# A nanobody against a bacterial CaMKII association-domain protein

The surface this nanobody covers runs from the target's N terminus across neighbouring helices to a proline-rich loop near the C terminus, mixing small hydrophobic side chains with charged ones. The target is a bacterial protein containing a calcium/calmodulin-dependent protein kinase II (CaMKII) association domain. All structures and binding effects described here are computed, not measured.

Target sequence: MSKRPEEILEAWVSAINSGDVDGVLAMYDEGSVLIPTFSNKMINTPALLREYFEKLAARERLSVSLHRKKVIVQHIRGEVYSMSGLYCWQFDVDDELLSFEARFSYVVDMALPAPILHHHSSQIPRML

Starting nanobody: QVQLVESGGGLVQPGGSLRLSCAASRSFSTGASWGWYRQAPGKERESVASHFGEDFTLYADSVKGRFTISRDNAKNTVYLQMNSLKPEDTAVYYCTTQDRDEKELSWGQGTQVTVSS

Structure prediction before any mutation:
């Protein structure tokens, strides 16, 4: 088959870490839904998606690191896959670099030039 | 709907090179995504290369290190440089694009690449 779905995840991580908002947005299908870590809104339009990632990229020392060994890829049908796992966000809060572990899931269609159809990201619960 | 015109295909010997072009009928934002796809006889169309925004590219494993996607914003054109061509690269090659404000994929008629001695 052509491209592997985990390569989309790697490209997304690289785009976030380089601060390339247009590169990040280019990976999301126009009809995509994002449930983001750092907002209480469901992001379901291109305008809301740009607003979210522009605000996120404006944070000082923003980065995300992927726990690659914990990524689970599931083939759904045709060129559609889900990817689930953990990543760690970092950025400055009041001049202190803080870390925020999050759980994610993506649904991607590898037949599309903008393959991300769905992305859910949430912080790990503090009380378990 | 945007119109896309592919060109640059042809007959080439194994190990040779070709550069495909995809000219668009209008300009696109720096955030647009571009793709090259190919279809061999009797097979499904497959993604070969993608270009996200300004600097991010992704390639099928079968072409990594041999093919390079690039764009020239001034000419509204995307290229696929194909080096070290193999017989299994023989296919009709298509380009496509998606800007954030459009949902529909546009396809040209494609350009034939034949790798044969």
């Amino acid at each position: 088959m052509s491209k592997r779905p985990e390569e989309i995840l790697e490209a997304w991580v690289s785009a976030i870490n380089s601060g390339d908002v247009d590169g990040v947005l280019a990976m999301y299908d126009e009809g995509s839904v994002l449930i983001p870590t750092f907002s209480n809104k469901m992001i379901n339009t291109p305008a809301l998606l740009r607003e979210y990632f522009e605000k996120l990229a404006a944070r000082e020392r923003l980065s995300v690191s992927l726990h690659r060994k914990k990524v689970i890829v599931q083939h759904i049908r045709g060129e559609v896959y889900s990817m689930s796992g953990l990543y760690c966000w970092q950025f400055d809060v009041d001049d202190e670099l803080l870390s925020f572990e999050a759980r994610f899931s993506y649904v991607v269609d590898m037949a599309l030039p903008a393959p991300i159809l769905h992305h859910h990201s949430s912080q790990i619960p503090r009380m378990l | 709907q945007v119109q896309l015109v592919e060109s640059g295909g042809g007959l080439v010997q194994p190990g040779g090179s070709l550069r495909l072009s995809c000219a668009a009928s209008r300009s696109f934002s720096t955030g647009a995504s571009w793709g090259w796809y190919r279809q061999a006889p009797g097979k499904e169309r497959e993604s070969v290369a993608s270009h996200f925004g300004e600097d991010f590219t992704l390639y099928a494993d079968s072409v990594k290190g041999r093919f390079t996607i690039s764009r020239d914003n001034a000419k509204n054109t995307v290229y696929l440089q194909m080096n070290s061509l193999k017989p299994e690269d023989t296919a009709v090659y298509y380009c496509t694009t998606q800007d954030r404000d459009e949902k529909e994929l546009s396809w040209g008629q494609g350009t034939q690449v034949t790798v044969s001695s």

Positions are numbered sequentially along each chain, not by an antibody scheme. Substitutions are always in the binder, and each variant is built on and compared with the current lead, initially the starting nanobody.

## CDR2 and its neighbours on the helical face

The first variant combines T to R at position 30 with F to R at position 56, and predicted affinity falls. In the lead, binder T30 in CDR1 hydrogen-bonds to target D22, while F56 in CDR2 rests against target S14, A15 and D20. The variant has no reliable pose. Long, charged arginines may fit these sites poorly, but their effects cannot be separated.

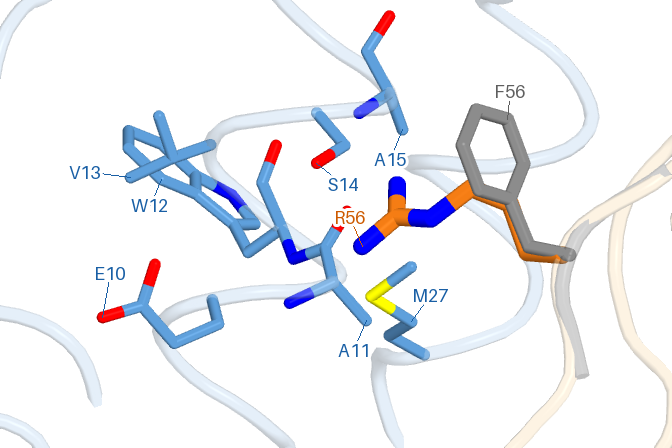
F to R at position 56, overlaid on the lead's pose near target A11, S14, A15 and M27, with the old side chain gray, the new one orange and target residues blue. Each close-up shows one of several predicted models, with close polar atoms joined by dashes; only those that persist from model to model count as bonds in the text.

Together, F to K at position 52, G to W at position 53 and R to E at position 100 are expected to hurt. Binder F52 normally fills a hydrophobic patch formed by target I8, A26, M27 and P115, G53 grazes target G23 and A26, and R100 forms a salt bridge with target D22. No dependable pose emerges. Charge in a nonpolar patch, bulk in a tight space and the reversal of a paired charge are all plausible causes.

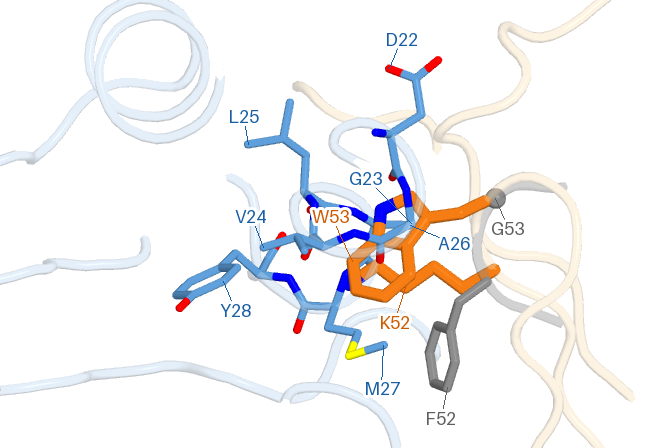
F to K at position 52 and G to W at position 53, overlaid on the lead's pose beside target G23, A26 and M27.

With E to K at position 54 and F to I at position 56, predicted affinity rises sharply. Binder position 54 has no persistent contact before or after, although lysine may suit the acidic surroundings better. I56 leaves the phenylalanine's partners to lie against target G23 and M27, and binder L58 gains contact with target A11. A compact hydrophobic group may let the loop sit closer, but neither substitution is tested alone. Both are carried forward in the new lead.

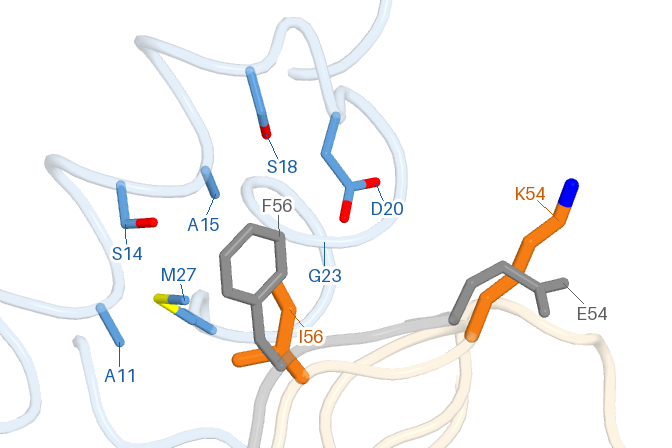
E to K at position 54 and F to I at position 56, with target A15, D20, G23 and M27.

## The edge of CDR3 and the proline-rich loop

D to R at position 99 leaves predicted affinity about the same. The aspartate, in CDR3, only brushes target E30, and the arginine finds no lasting partner. A nearby opposite charge seems to offer little unless a pair actually forms, and the lead keeps D99.

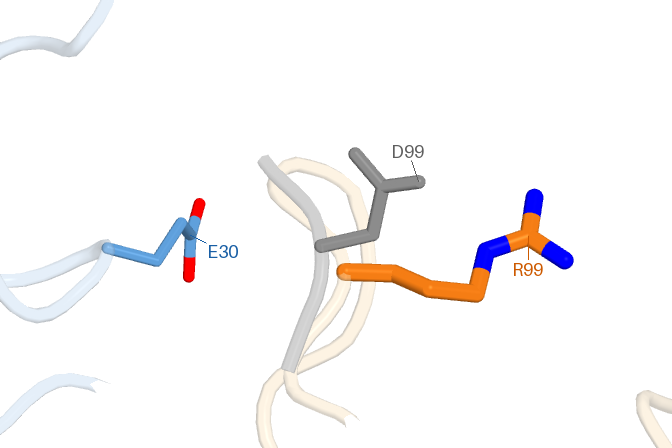
D to R at position 99, near target E30.

A variant with S to F at position 33, D to E at position 55 and Y to H at position 59 is much less likely to bind, by the model. In the lead, binder S33 nestles against target P113 and A114, D55 lies near the like-charged target D20, and Y59 skims target K3 and E7. The variant cannot be placed with confidence. A phenyl ring may be too large for the serine's space, though the other changes could contribute.

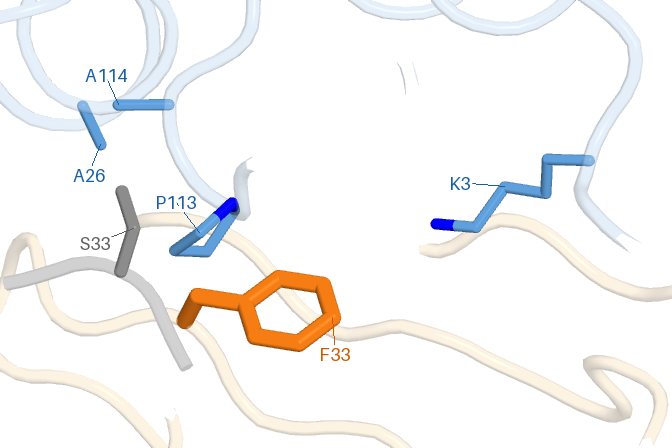
S to F at position 33, with target A26, P113 and A114.

Combining G to I at position 35, F to W at position 52 and Y to K at position 59 is expected to give a far weaker binder. Binder G35 lies just within reach of target P113, F52 occupies the hydrophobic patch, and Y59 is peripheral. Again the pose is uncertain. Isoleucine and tryptophan both add volume, so crowding is a reasonable but unproven explanation.

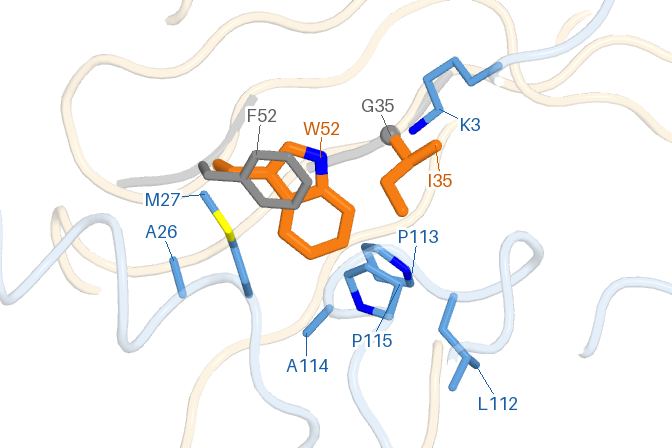
G to I at position 35 and F to W at position 52, overlaid on the lead's pose near target M27, P113 and P115.

## CDR1 and the charged rim

G to D at position 31 is expected to help greatly. The glycine hardly reaches target A26, whereas the aspartate lies against target D22 and L25 and forms a salt bridge with target R50. The added packing and charge pairing apparently outweigh the nearness of the acidic D22. This variant becomes the current lead.

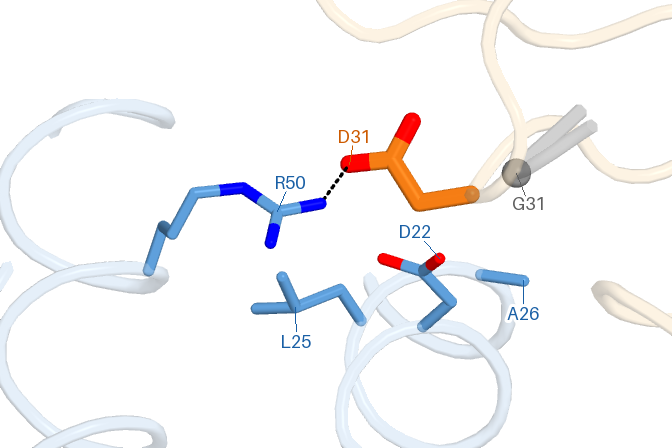
G to D at position 31, with target D22, L25, A26 and R50.

Making D to S at position 31, S to A at position 33 and L to I at position 58 brings no clear change in predicted affinity. Binder S31 still touches target D22 but loses both the salt bridge and the repulsion. A33 gives up hydrogen bonds to the target backbone and gains contact with target A114, while I58 adds target K3 and A11 to the leucine's partners, E7 and I8. Gains may offset losses, or the salt bridge may be dispensable when a small side chain fills position 31. The lead is unchanged.

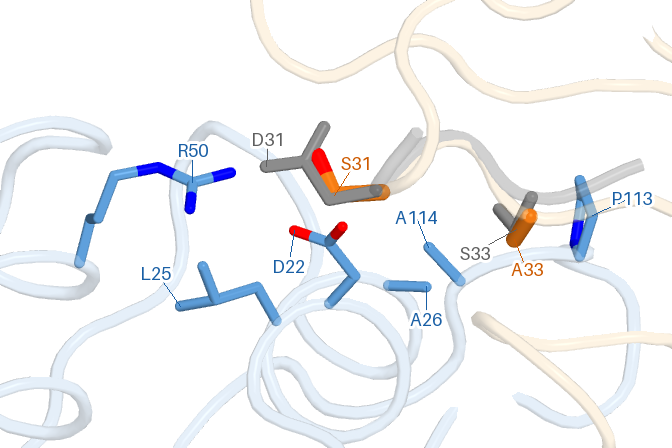
D to S at position 31 and S to A at position 33, with target D22, R50, P113 and A114.

E to G at position 104 is predicted to be roughly neutral. The CDR3 glutamate has no stable contact, and the glycine only grazes target E30. This side chain appears to contribute little, and the substitution is not kept.

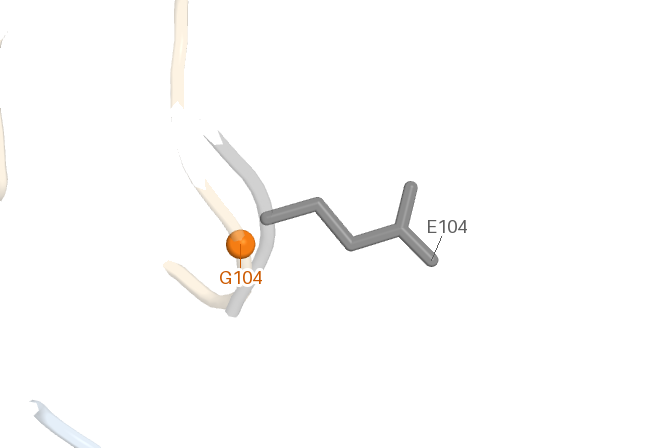
E to G at position 104, with no target residue close enough to draw.

On its own, S to A at position 33 also leaves predicted affinity essentially level. The serine hydrogen-bonds to the backbone of target A26 and P113, whereas alanine simply fits against those residues and A114. Binder Q98 meanwhile gains hydrogen bonds to target D29 and the A114 backbone. Small size seems to matter more here than the hydroxyl group. The lead retains S33.

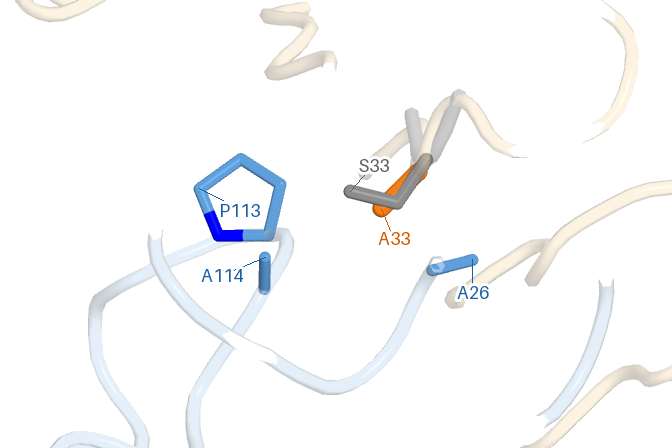
S to A at position 33, with target A26, P113 and A114.

## The CDR2 turn and the hydrophobic patch

G to R at position 53 makes binding much less likely, by the model. The binder's glycine lies lightly against target D22, G23 and A26. Although arginine could in principle pair with that aspartate, no credible pose results, suggesting that it cannot be accommodated.

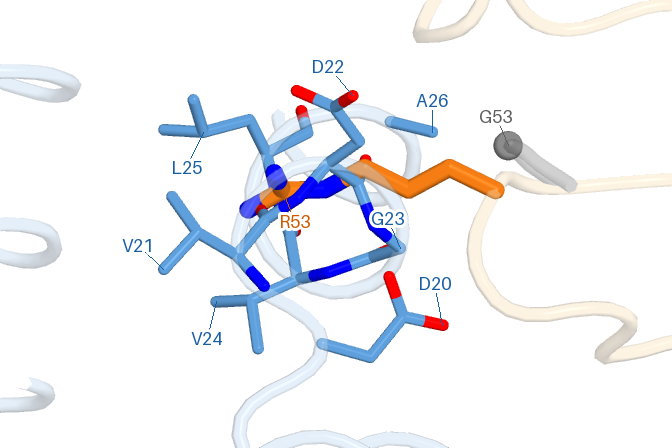
G to R at position 53, overlaid on the lead's pose beside target D22, G23 and A26.

G to A at position 53 sends predicted affinity steeply down as well. A single added methyl group is enough to leave the pose unresolved. Either the target's helix leaves no room for a side chain, or the binder's turn needs a backbone conformation that favors glycine. Both readings also fit the arginine and the earlier tryptophan.

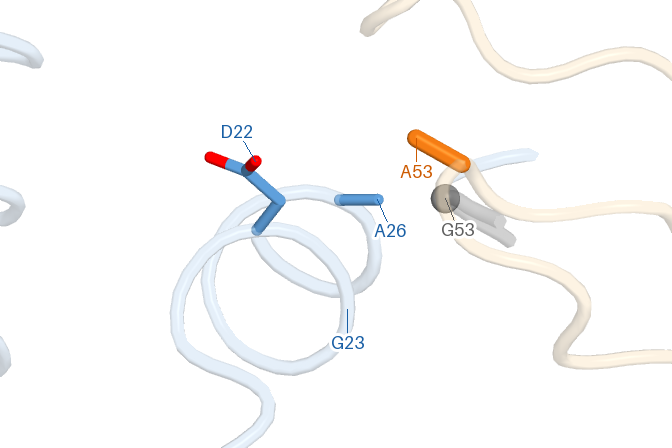
G to A at position 53, with target D22, G23 and A26.

The combination of I to L at position 56, Y to S at position 59 and K to V at position 103 is expected to hurt badly. Binder L56 keeps target M27 but loses G23, S59 retains only a slight touch on target E7, and V103 cannot make the lysine's salt bridge with target E30. Binder D31 and F52 also lose contact with target L25 and I8, respectively. The interface seems to loosen in several places, with no single substitution clearly responsible.

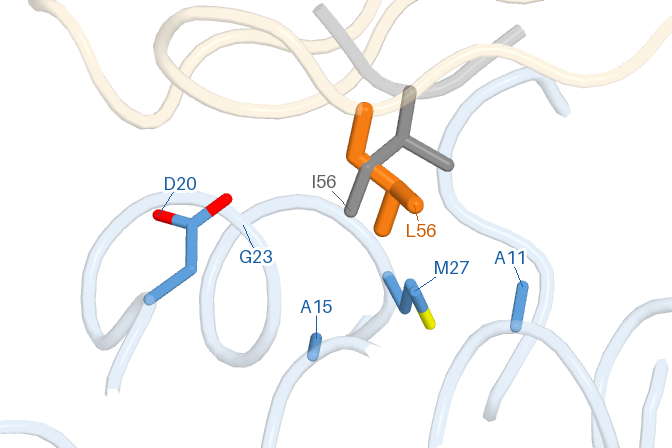
I to L at position 56, with target A15, G23 and M27.

A much weaker binder is predicted from T to P at position 30, F to V at position 52 and L to F at position 105. These replace the binder's hydrogen-bonding partner for target D22, its ring in the hydrophobic patch and a leucine resting on target P113. The model settles on no trustworthy pose. Valine may underfill the patch, but proline could also distort CDR1, and the new phenylalanine could crowd the target's loop.

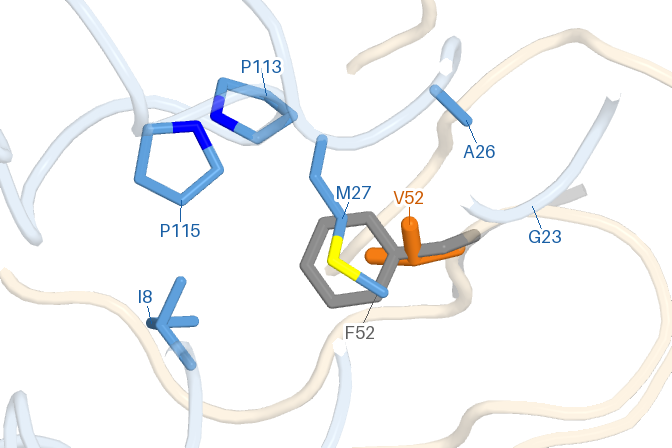
F to V at position 52, with target I8, A26, M27 and P115.

## CDR3 beside the acidic loop

With S to A at position 33, L to I at position 58 and R to K at position 100, predicted affinity rises. By this stage binder R100 hydrogen-bonds to the backbone of target Y28 and touches target P46. Lysine keeps both, adding a hydrogen bond to the target's L25 backbone and contact with E30. A33 and I58 repeat their earlier contacts. Binder K54 gains a backbone hydrogen bond to target D20, and I56 shifts from target G23 and M27 toward A11.

Since A33 alone is neutral, the gain may come from I58, K100 or the combination. All three pass into the new lead.

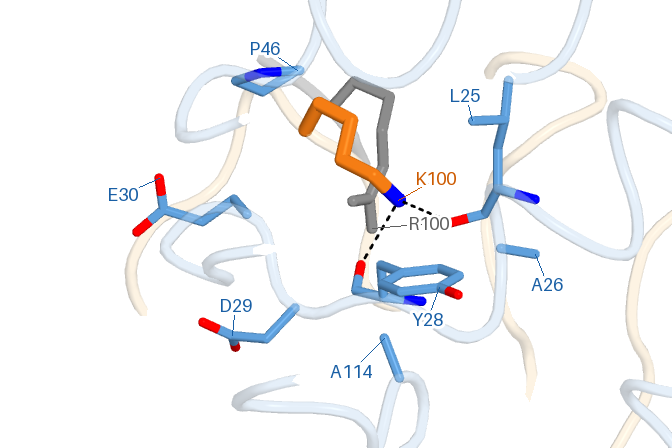
R to K at position 100, with target L25, Y28, E30 and P46.

D to E at position 99 is expected to weaken binding severely. The aspartate makes only glancing contact with target E30, yet the glutamate variant has no reliable pose. The contacts do not explain this, especially as arginine is tolerated here in an earlier lead. The substitution is dropped.

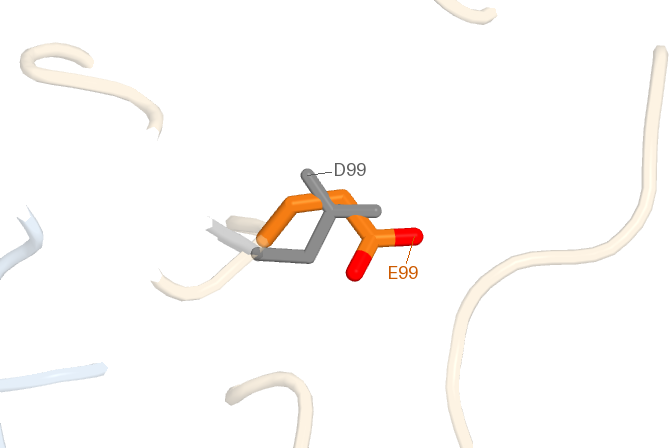
D to E at position 99, overlaid on the lead's pose, with no target residue close enough to draw.

## The whole interface

The best design carries D31, A33, K54, I56, I58 and K100. It has a confidently modelled interface and is expected to be a much stronger binder than the starting nanobody.

Final sequence: QVQLVESGGGLVQPGGSLRLSCAASRSFSTDAAWGWYRQAPGKERESVASHFGKDITIYADSVKGRFTISRDNAKNTVYLQMNSLKPEDTAVYYCTTQDKDEKELSWGQGTQVTVSS

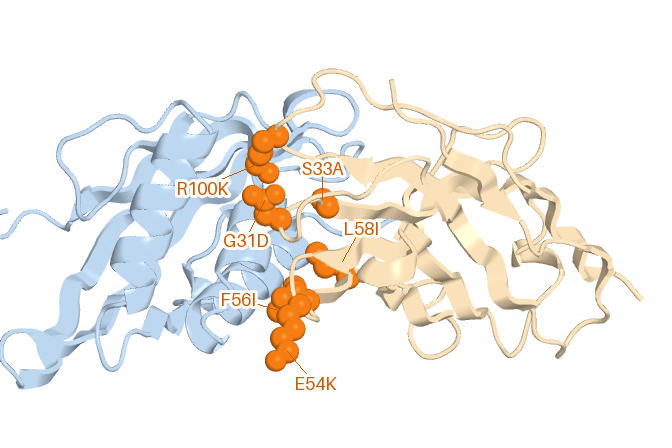
The final complex, with the target pale blue, the binder pale orange and side chains that differ from the start as orange spheres.

The predictions favor a closely fitted hydrophobic centre. Binder F52 covers target G23, A26, M27 and P115, while branched aliphatic side chains at 56 and 58 follow the target helix from E7 to A15. Position 53 calls for glycine, and position 33 suits alanine or serine beside target P113, which binder T96, Q98 and L105 also touch.

Around the rim, the model favors short polar side chains at binder positions 30 and 31, with T30 bonded to target D22 and D31 paired with target R50, and a lysine at 100 that reaches the target backbone. The binder's framework holds the N-terminal region throughout: S47 bonds to target K3, while D61 and K64 pair with target R4 and E7.

The clearest changes to avoid are any side chain at binder position 53 and glutamate at 99. Replacing F52 or Y59, or adding bulk at 33 or 35, also looks risky, although that evidence comes only from combined substitutions.